Client: What is the target, and where is the site?

Consultant: It is a CobB/CobQ-like glutamine amidotransferase domain-containing protein from Oscillospiraceae. The site combines loops, strands and a helix face. All structures and binding effects here are computed, and however plausible, none is measured.

Client: The target sequence is: MEFRFIHFYPDLMSLYGSYANTAVLKRYLERLGNSVSLETVRPGEEADLSGADFLFMGAGTERAARAAMEDFARFGGAVKAAAEAGTAMLFAGTAMELLGASVTEADGTSYAGIGLAGFSAVHGEKRMAEDVYGHTDLFPEAVVGFMNKCGAVTGVETPLLTSVEFGIGNEGPGTPEGFHWKNVFASELTGPILVKNPKLLETVAAALYARRGEPLPEERAADSWAVQGYAVTEEQLRRRFGR

The starting nanobody is: DVQLVESGGGLVQAGGSLRVSCAASGRTSYTTAMGWFRQAPGKEREFVAAINWYRGRTYYADSVKGRFTISRDSAKNTVYLQMNSLKPEDTAVYYCAALYSPYVTSPDEEEYYRYWGQGTQVTVSS

Consultant: Numbering is sequential along each chain, so anything above 126 belongs to the target. Replacements are in the binder, and each variant is made from, and compared with, the running best.

Client: Which way does S29A+T32P move binding?

Consultant: Upward in the prediction, making it the running best. In CDR1, position 29 has no steady contact either way, and Pro32 rests against Leu138 as threonine does. The contacts leave the gain unexplained, though proline may stiffen the loop.

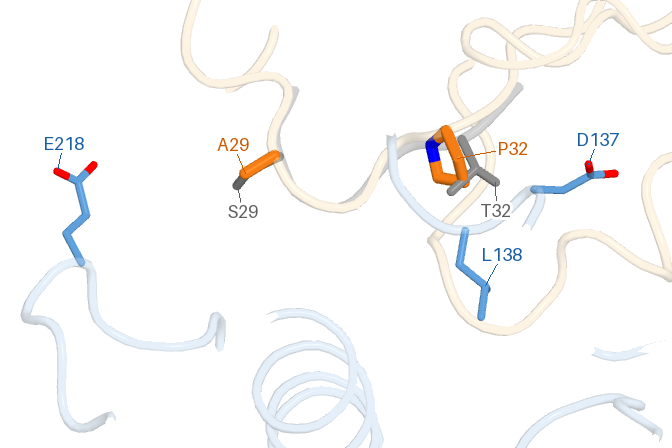
T32P and S29A near Asp137, Leu138 and Glu218, with old side chains gray, new ones orange and target residues blue. Here and below, any dashes link polar atoms that lie close in one sampled model; the discussion ignores those that don't recur across predictions.

Client: How does A33I+P102G+V104I rate for affinity?

Consultant: Positive, as modelled, and all three carry forward. In CDR3, Gly102 gives up proline's packing on Asn183 and Ala207 but keeps the backbone hydrogen bond to His180. The longer Ile104 reaches His180 as well as Asp137 and Leu138. Position 33 still makes no steady contact. The loop may seat better, since Tyr100 gains a bond to the Leu216 backbone.

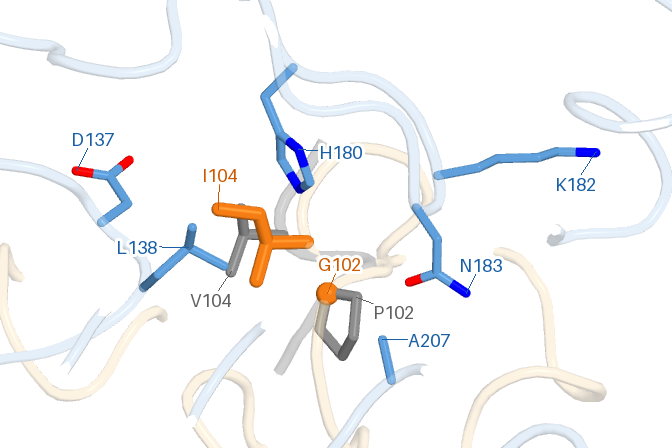
P102G and V104I beside Asp137, Leu138 and His180.

Client: Does Y30F+R114E favour complex formation?

Consultant: It is predicted to be strongly disfavoured, with no reliable pose. Phenylalanine lacks the hydroxyl for Tyr30's hydrogen bond to Glu202. Glutamate reverses the charge of Arg114, which bonds to the Gly213 backbone. Either could be responsible.

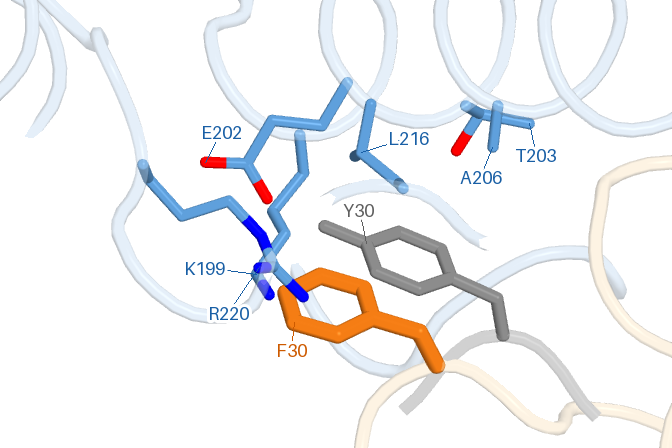
Y30F near Glu202, Ala206 and Leu216.

Client: What does N52Y+R55K+G102S do to binding?

Consultant: Predicted binding deteriorates sharply, and the placement becomes uncertain. In CDR2, Asn52 bonds to the backbone of Asp137, and Arg55 to that of Thr136 and Phe139. Tyrosine may be too bulky, lysine offers fewer hydrogen-bond donors, and serine may crowd position 102.

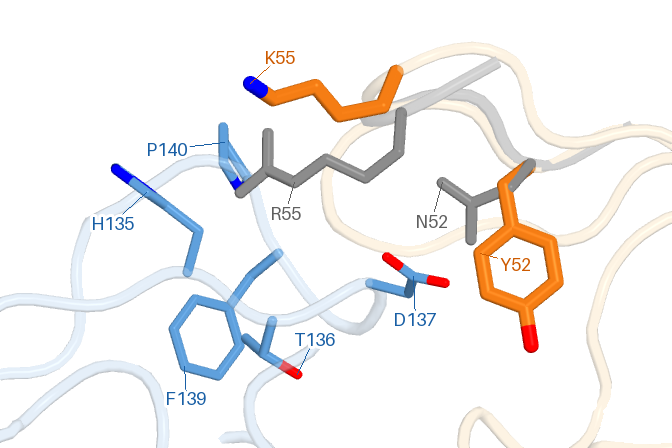
R55K and N52Y, overlaid on the earlier pose, near Thr136, Asp137 and Phe139.

Client: Is R57Y+G102D positive or negative?

Consultant: Most likely very negative, as no convincing complex is predicted. Tyrosine cannot keep Arg57's salt bridge to Asp137, and aspartate may force a charge into a tight spot by His180.

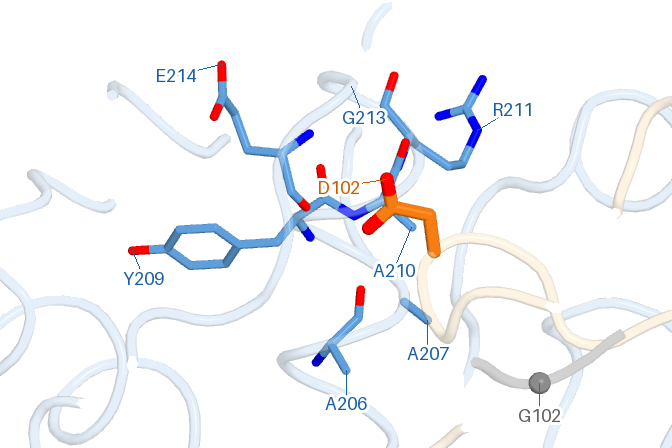
G102D, overlaid on the earlier pose, near Ala206, Ala207 and Ala210.

Client: Is the complex favoured by P32W+Y103S?

Consultant: It is heavily disfavoured in the model, which cannot place the binder confidently. Pro32 only grazes Asp137 and Leu138, but tryptophan may not fit there. Serine removes the ring that lies against Lys182 and Asn183.

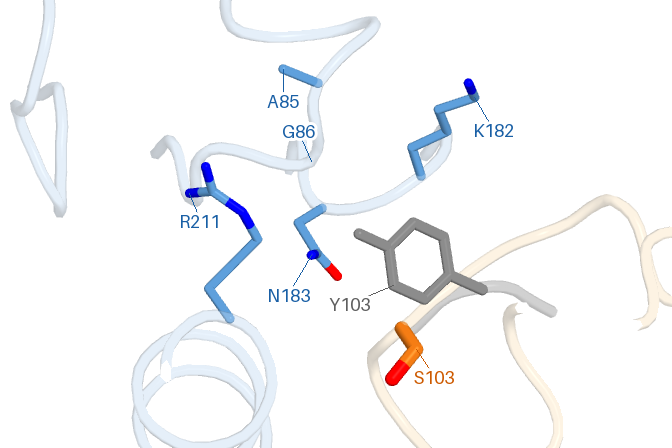
Y103S beside Lys182 and Asn183.

Client: Where does R27A+N52S take binding?

Consultant: Far downward, by prediction, without a dependable pose. Alanine can supply neither Arg27's salt bridge to Glu218 nor its bond to the Leu216 backbone. Serine may be too short for Asn52's bond to Asp137.

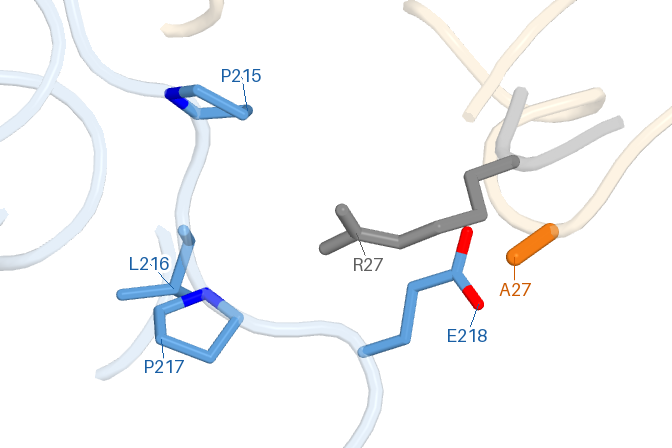
R27A near Leu216 and Glu218.

Client: How would you rate R27N+R55I+I104H?

Consultant: Strongly negative for predicted affinity, and the pose is unresolved. Asparagine has no charge to offer Glu218, isoleucine cannot make Arg55's side-chain hydrogen bonds, and histidine brings a polar ring against Leu138. Their effects cannot be separated.

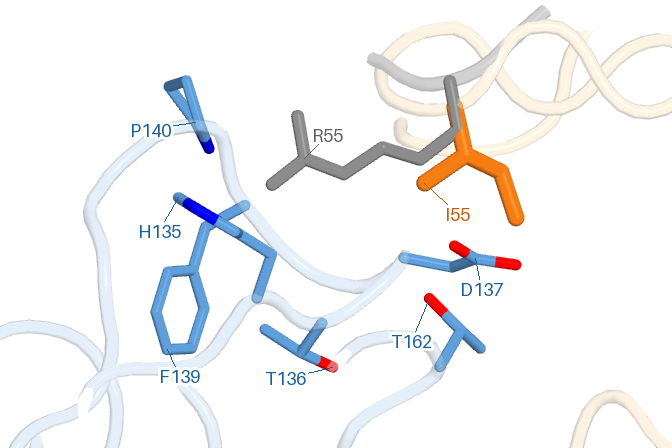
R55I, overlaid on the earlier pose, near Thr136, Asp137 and Phe139.

Client: Does Y30H+G102Y help the complex form?

Consultant: Formation is computed to be much less favourable. His30 loses Tyr30's hold on Glu202, Ala206 and Leu216. Tyr102 keeps the His180 bond and adds packing on Ala207 and Ala210, but Tyr100 loses its contacts with Ala206 and Leu216. The new ring may displace its neighbours.

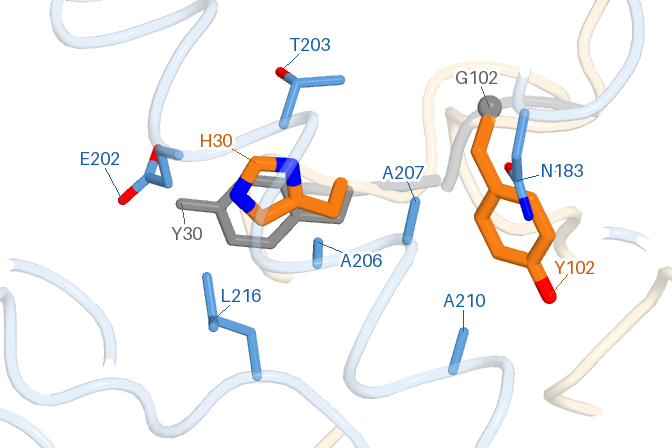
G102Y and Y30H near Glu202, Ala207 and Ala210.

Client: In which direction does Y103N+S106T shift binding?

Consultant: Predicted binding improves, and this becomes the running best. Asn103 still touches Lys182 but drops tyrosine's contacts with Asn183. Thr106 packs on Lys182, where serine has no steady contact. That lysine also trades a hydrogen bond with Tyr112 for a salt bridge with Glu109, which may explain the gain.

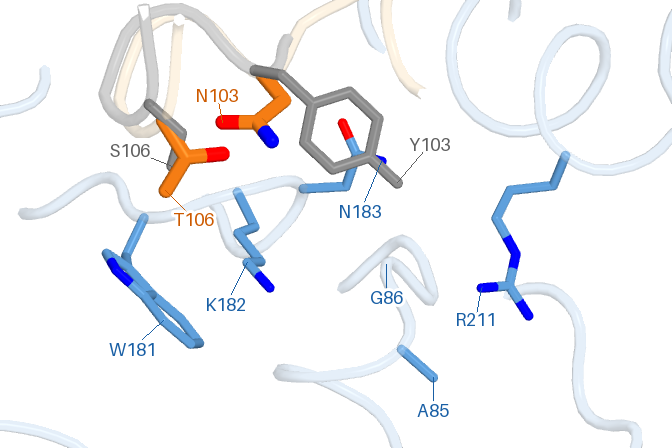
Y103N and S106T around Lys182 and Asn183.

Client: What is the rating for Y30R+S101A+N103Y?

Consultant: Negative for expected affinity. Arg30 forms a salt bridge with Glu202 but loses tyrosine's packing there and on Ala206. Ala101 touches Ala206 where serine touches Ala207. Tyr103 regains Asn183, while the bridge between Glu109 and Lys182 disappears. The new contacts apparently fail to cover the losses.

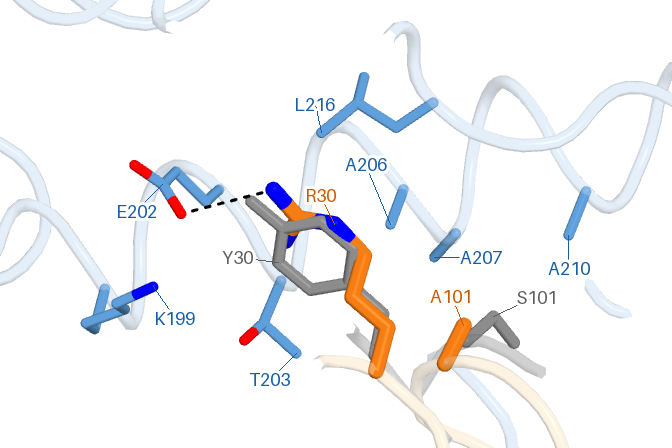
Y30R and S101A near Glu202, Ala206 and Ala207.

Client: Is association favoured with T28I+T105I?

Consultant: Disfavoured, according to the model. Position 28 has no steady contact either way. Ile105 keeps threonine's packing on Thr158, His180 and Trp181 but loses its hydrogen bond to the Lys182 backbone, and Thr106 slips off Lys182. Those losses may outweigh new bonds from Ser101 and Gly102 to Asn183.

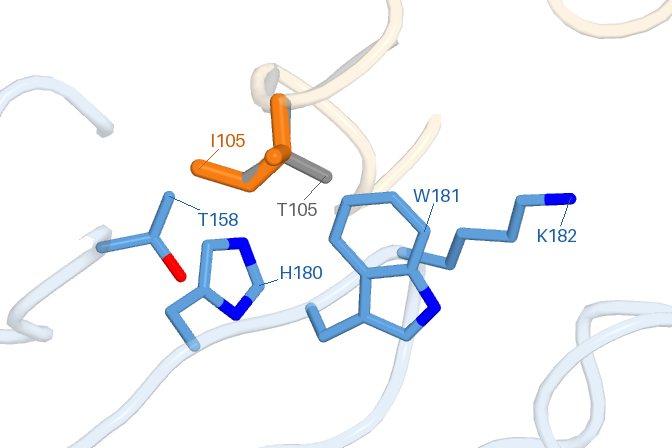
T105I among Thr158, His180, Trp181 and Lys182.

Client: How does binding respond to T28A+I104L+Y112R?

Consultant: It falls steeply in the prediction, leaving no trustworthy pose. Leucine branches differently from Ile104 and may sit poorly between Leu138 and His180. Tyr112 only brushes the target, but arginine would put a positive charge near Lys182. Thr28 has no steady contact to lose.

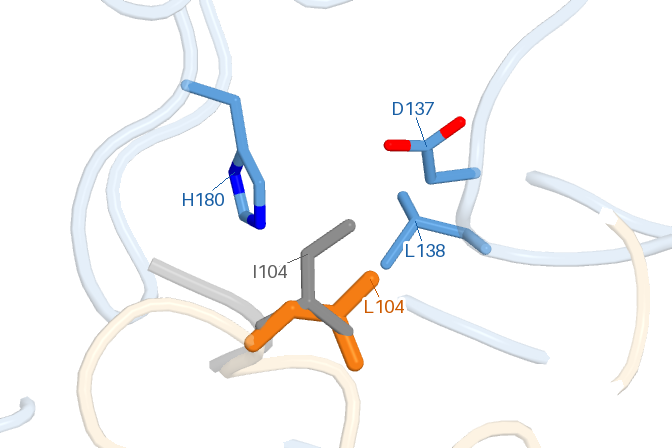
I104L beside Asp137, Leu138 and His180.

Client: Is Y54L+N103K a plus or a minus for affinity?

Consultant: A large predicted minus, with the binding mode uncertain. Leucine lacks the flat ring that Tyr54 lays across Leu138, Phe139 and Pro140, and Lys103 could repel Lys182.

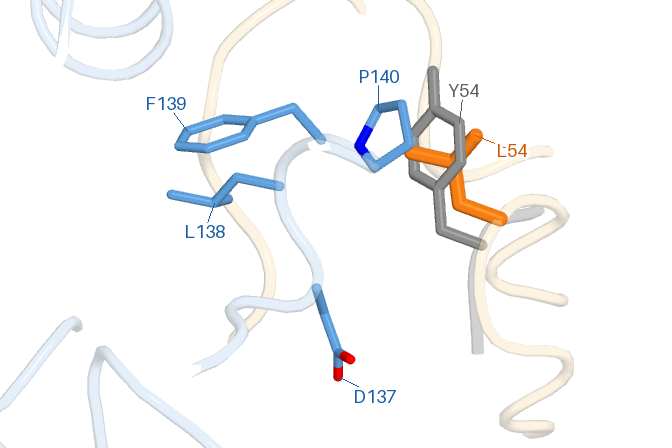
Y54L against Leu138, Phe139 and Pro140.

Client: Does R57E+Y100I favour or disfavour the complex?

Consultant: It strongly disfavours it, as modelled. Glu57 puts a like charge beside Asp137 in place of a salt bridge. Ile100 touches only Ala210, losing tyrosine's packing on Ala206 and Pro215 and its bond to Leu216. Both probably cost something.

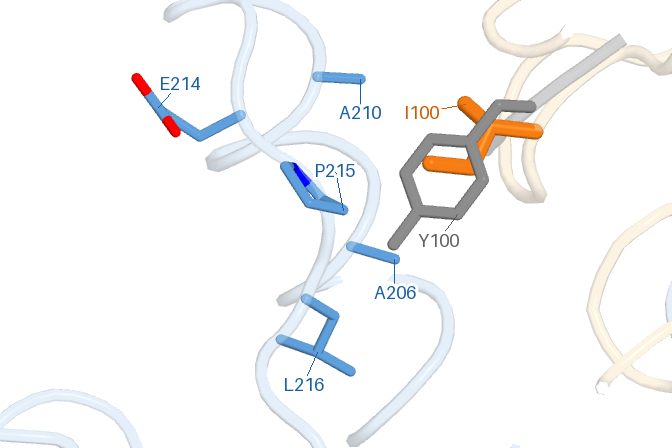
Y100I near Ala206, Ala210, Pro215 and Leu216.

Client: Does binding go up or down with N103Y+T106D?

Consultant: Down, in the prediction. Tyr103 regains Asn183 and touches the target's Gly86, but Asp106, despite its complementary charge, hardly reaches Lys182, where threonine packs. As in the other variant restoring Tyr103, Lys182 switches from Glu109 back to Tyr112, suggesting that the ring interferes with the salt bridge.

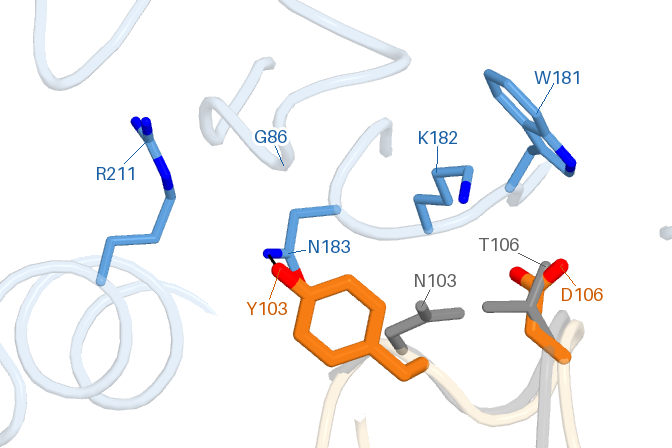
N103Y and T106D around Lys182 and Asn183.

Client: What rating does Y30H+G102L get?

Consultant: Very negative for computed affinity. Here His30 keeps all of tyrosine's partners. Leu102 retains the His180 bond and adds packing on Leu138, Asn183, Phe185, Thr203 and Ala207. The contacts do not explain the drop, though crowding at 102 is possible.

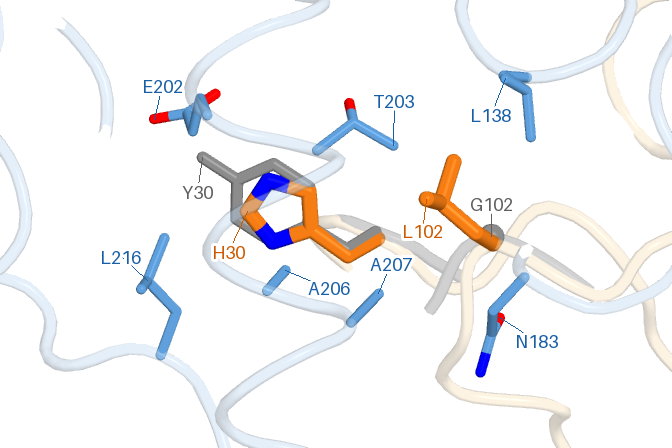
G102L and Y30H near Leu138, Asn183, Glu202 and Ala207.

Client: Which design is best overall?

Consultant: The one carrying S29A+T32P+A33I+P102G+Y103N+V104I+S106T. It has a confidently modelled interface and is predicted to bind far better than the start.

Its sequence is: DVQLVESGGGLVQAGGSLRVSCAASGRTAYTPIMGWFRQAPGKEREFVAAINWYRGRTYYADSVKGRFTISRDSAKNTVYLQMNSLKPEDTAVYYCAALYSGNITTPDEEEYYRYWGQGTQVTVSS

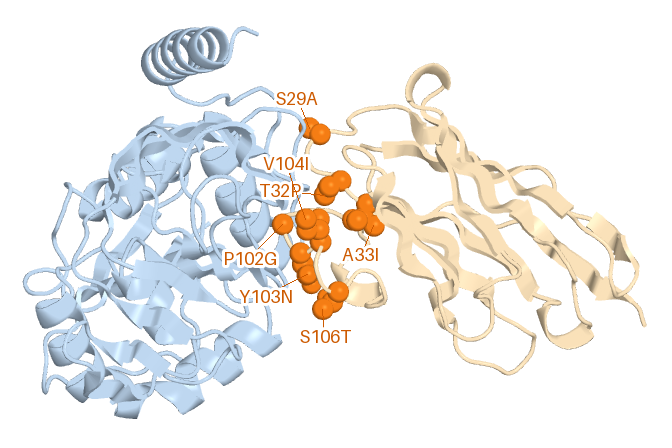
The final complex, with the target pale blue, the binder pale orange and side chains differing from the start as orange spheres.

Client: So what does this target want from a binder?

Consultant: The predictions favour complementary charges at the binder's Arg27, Arg57 and Glu109, facing Glu218, Asp137 and Lys182. They favour hydrogen-bond donors for the target's backbone at Asn52, Arg55, Thr105 and Arg114, and tyrosines at 30, 54 and 100 to cover hydrophobic patches. CDR3 does best with glycine at 102, isoleucine at 104, and compact polar residues, Asn103 and Thr106, around Lys182.

They argue against like charges near Asp137 or Lys182, losing those hydrogen bonds, and filling position 102, even when that adds contacts. Because every variant combines replacements, each single-position preference remains an inference.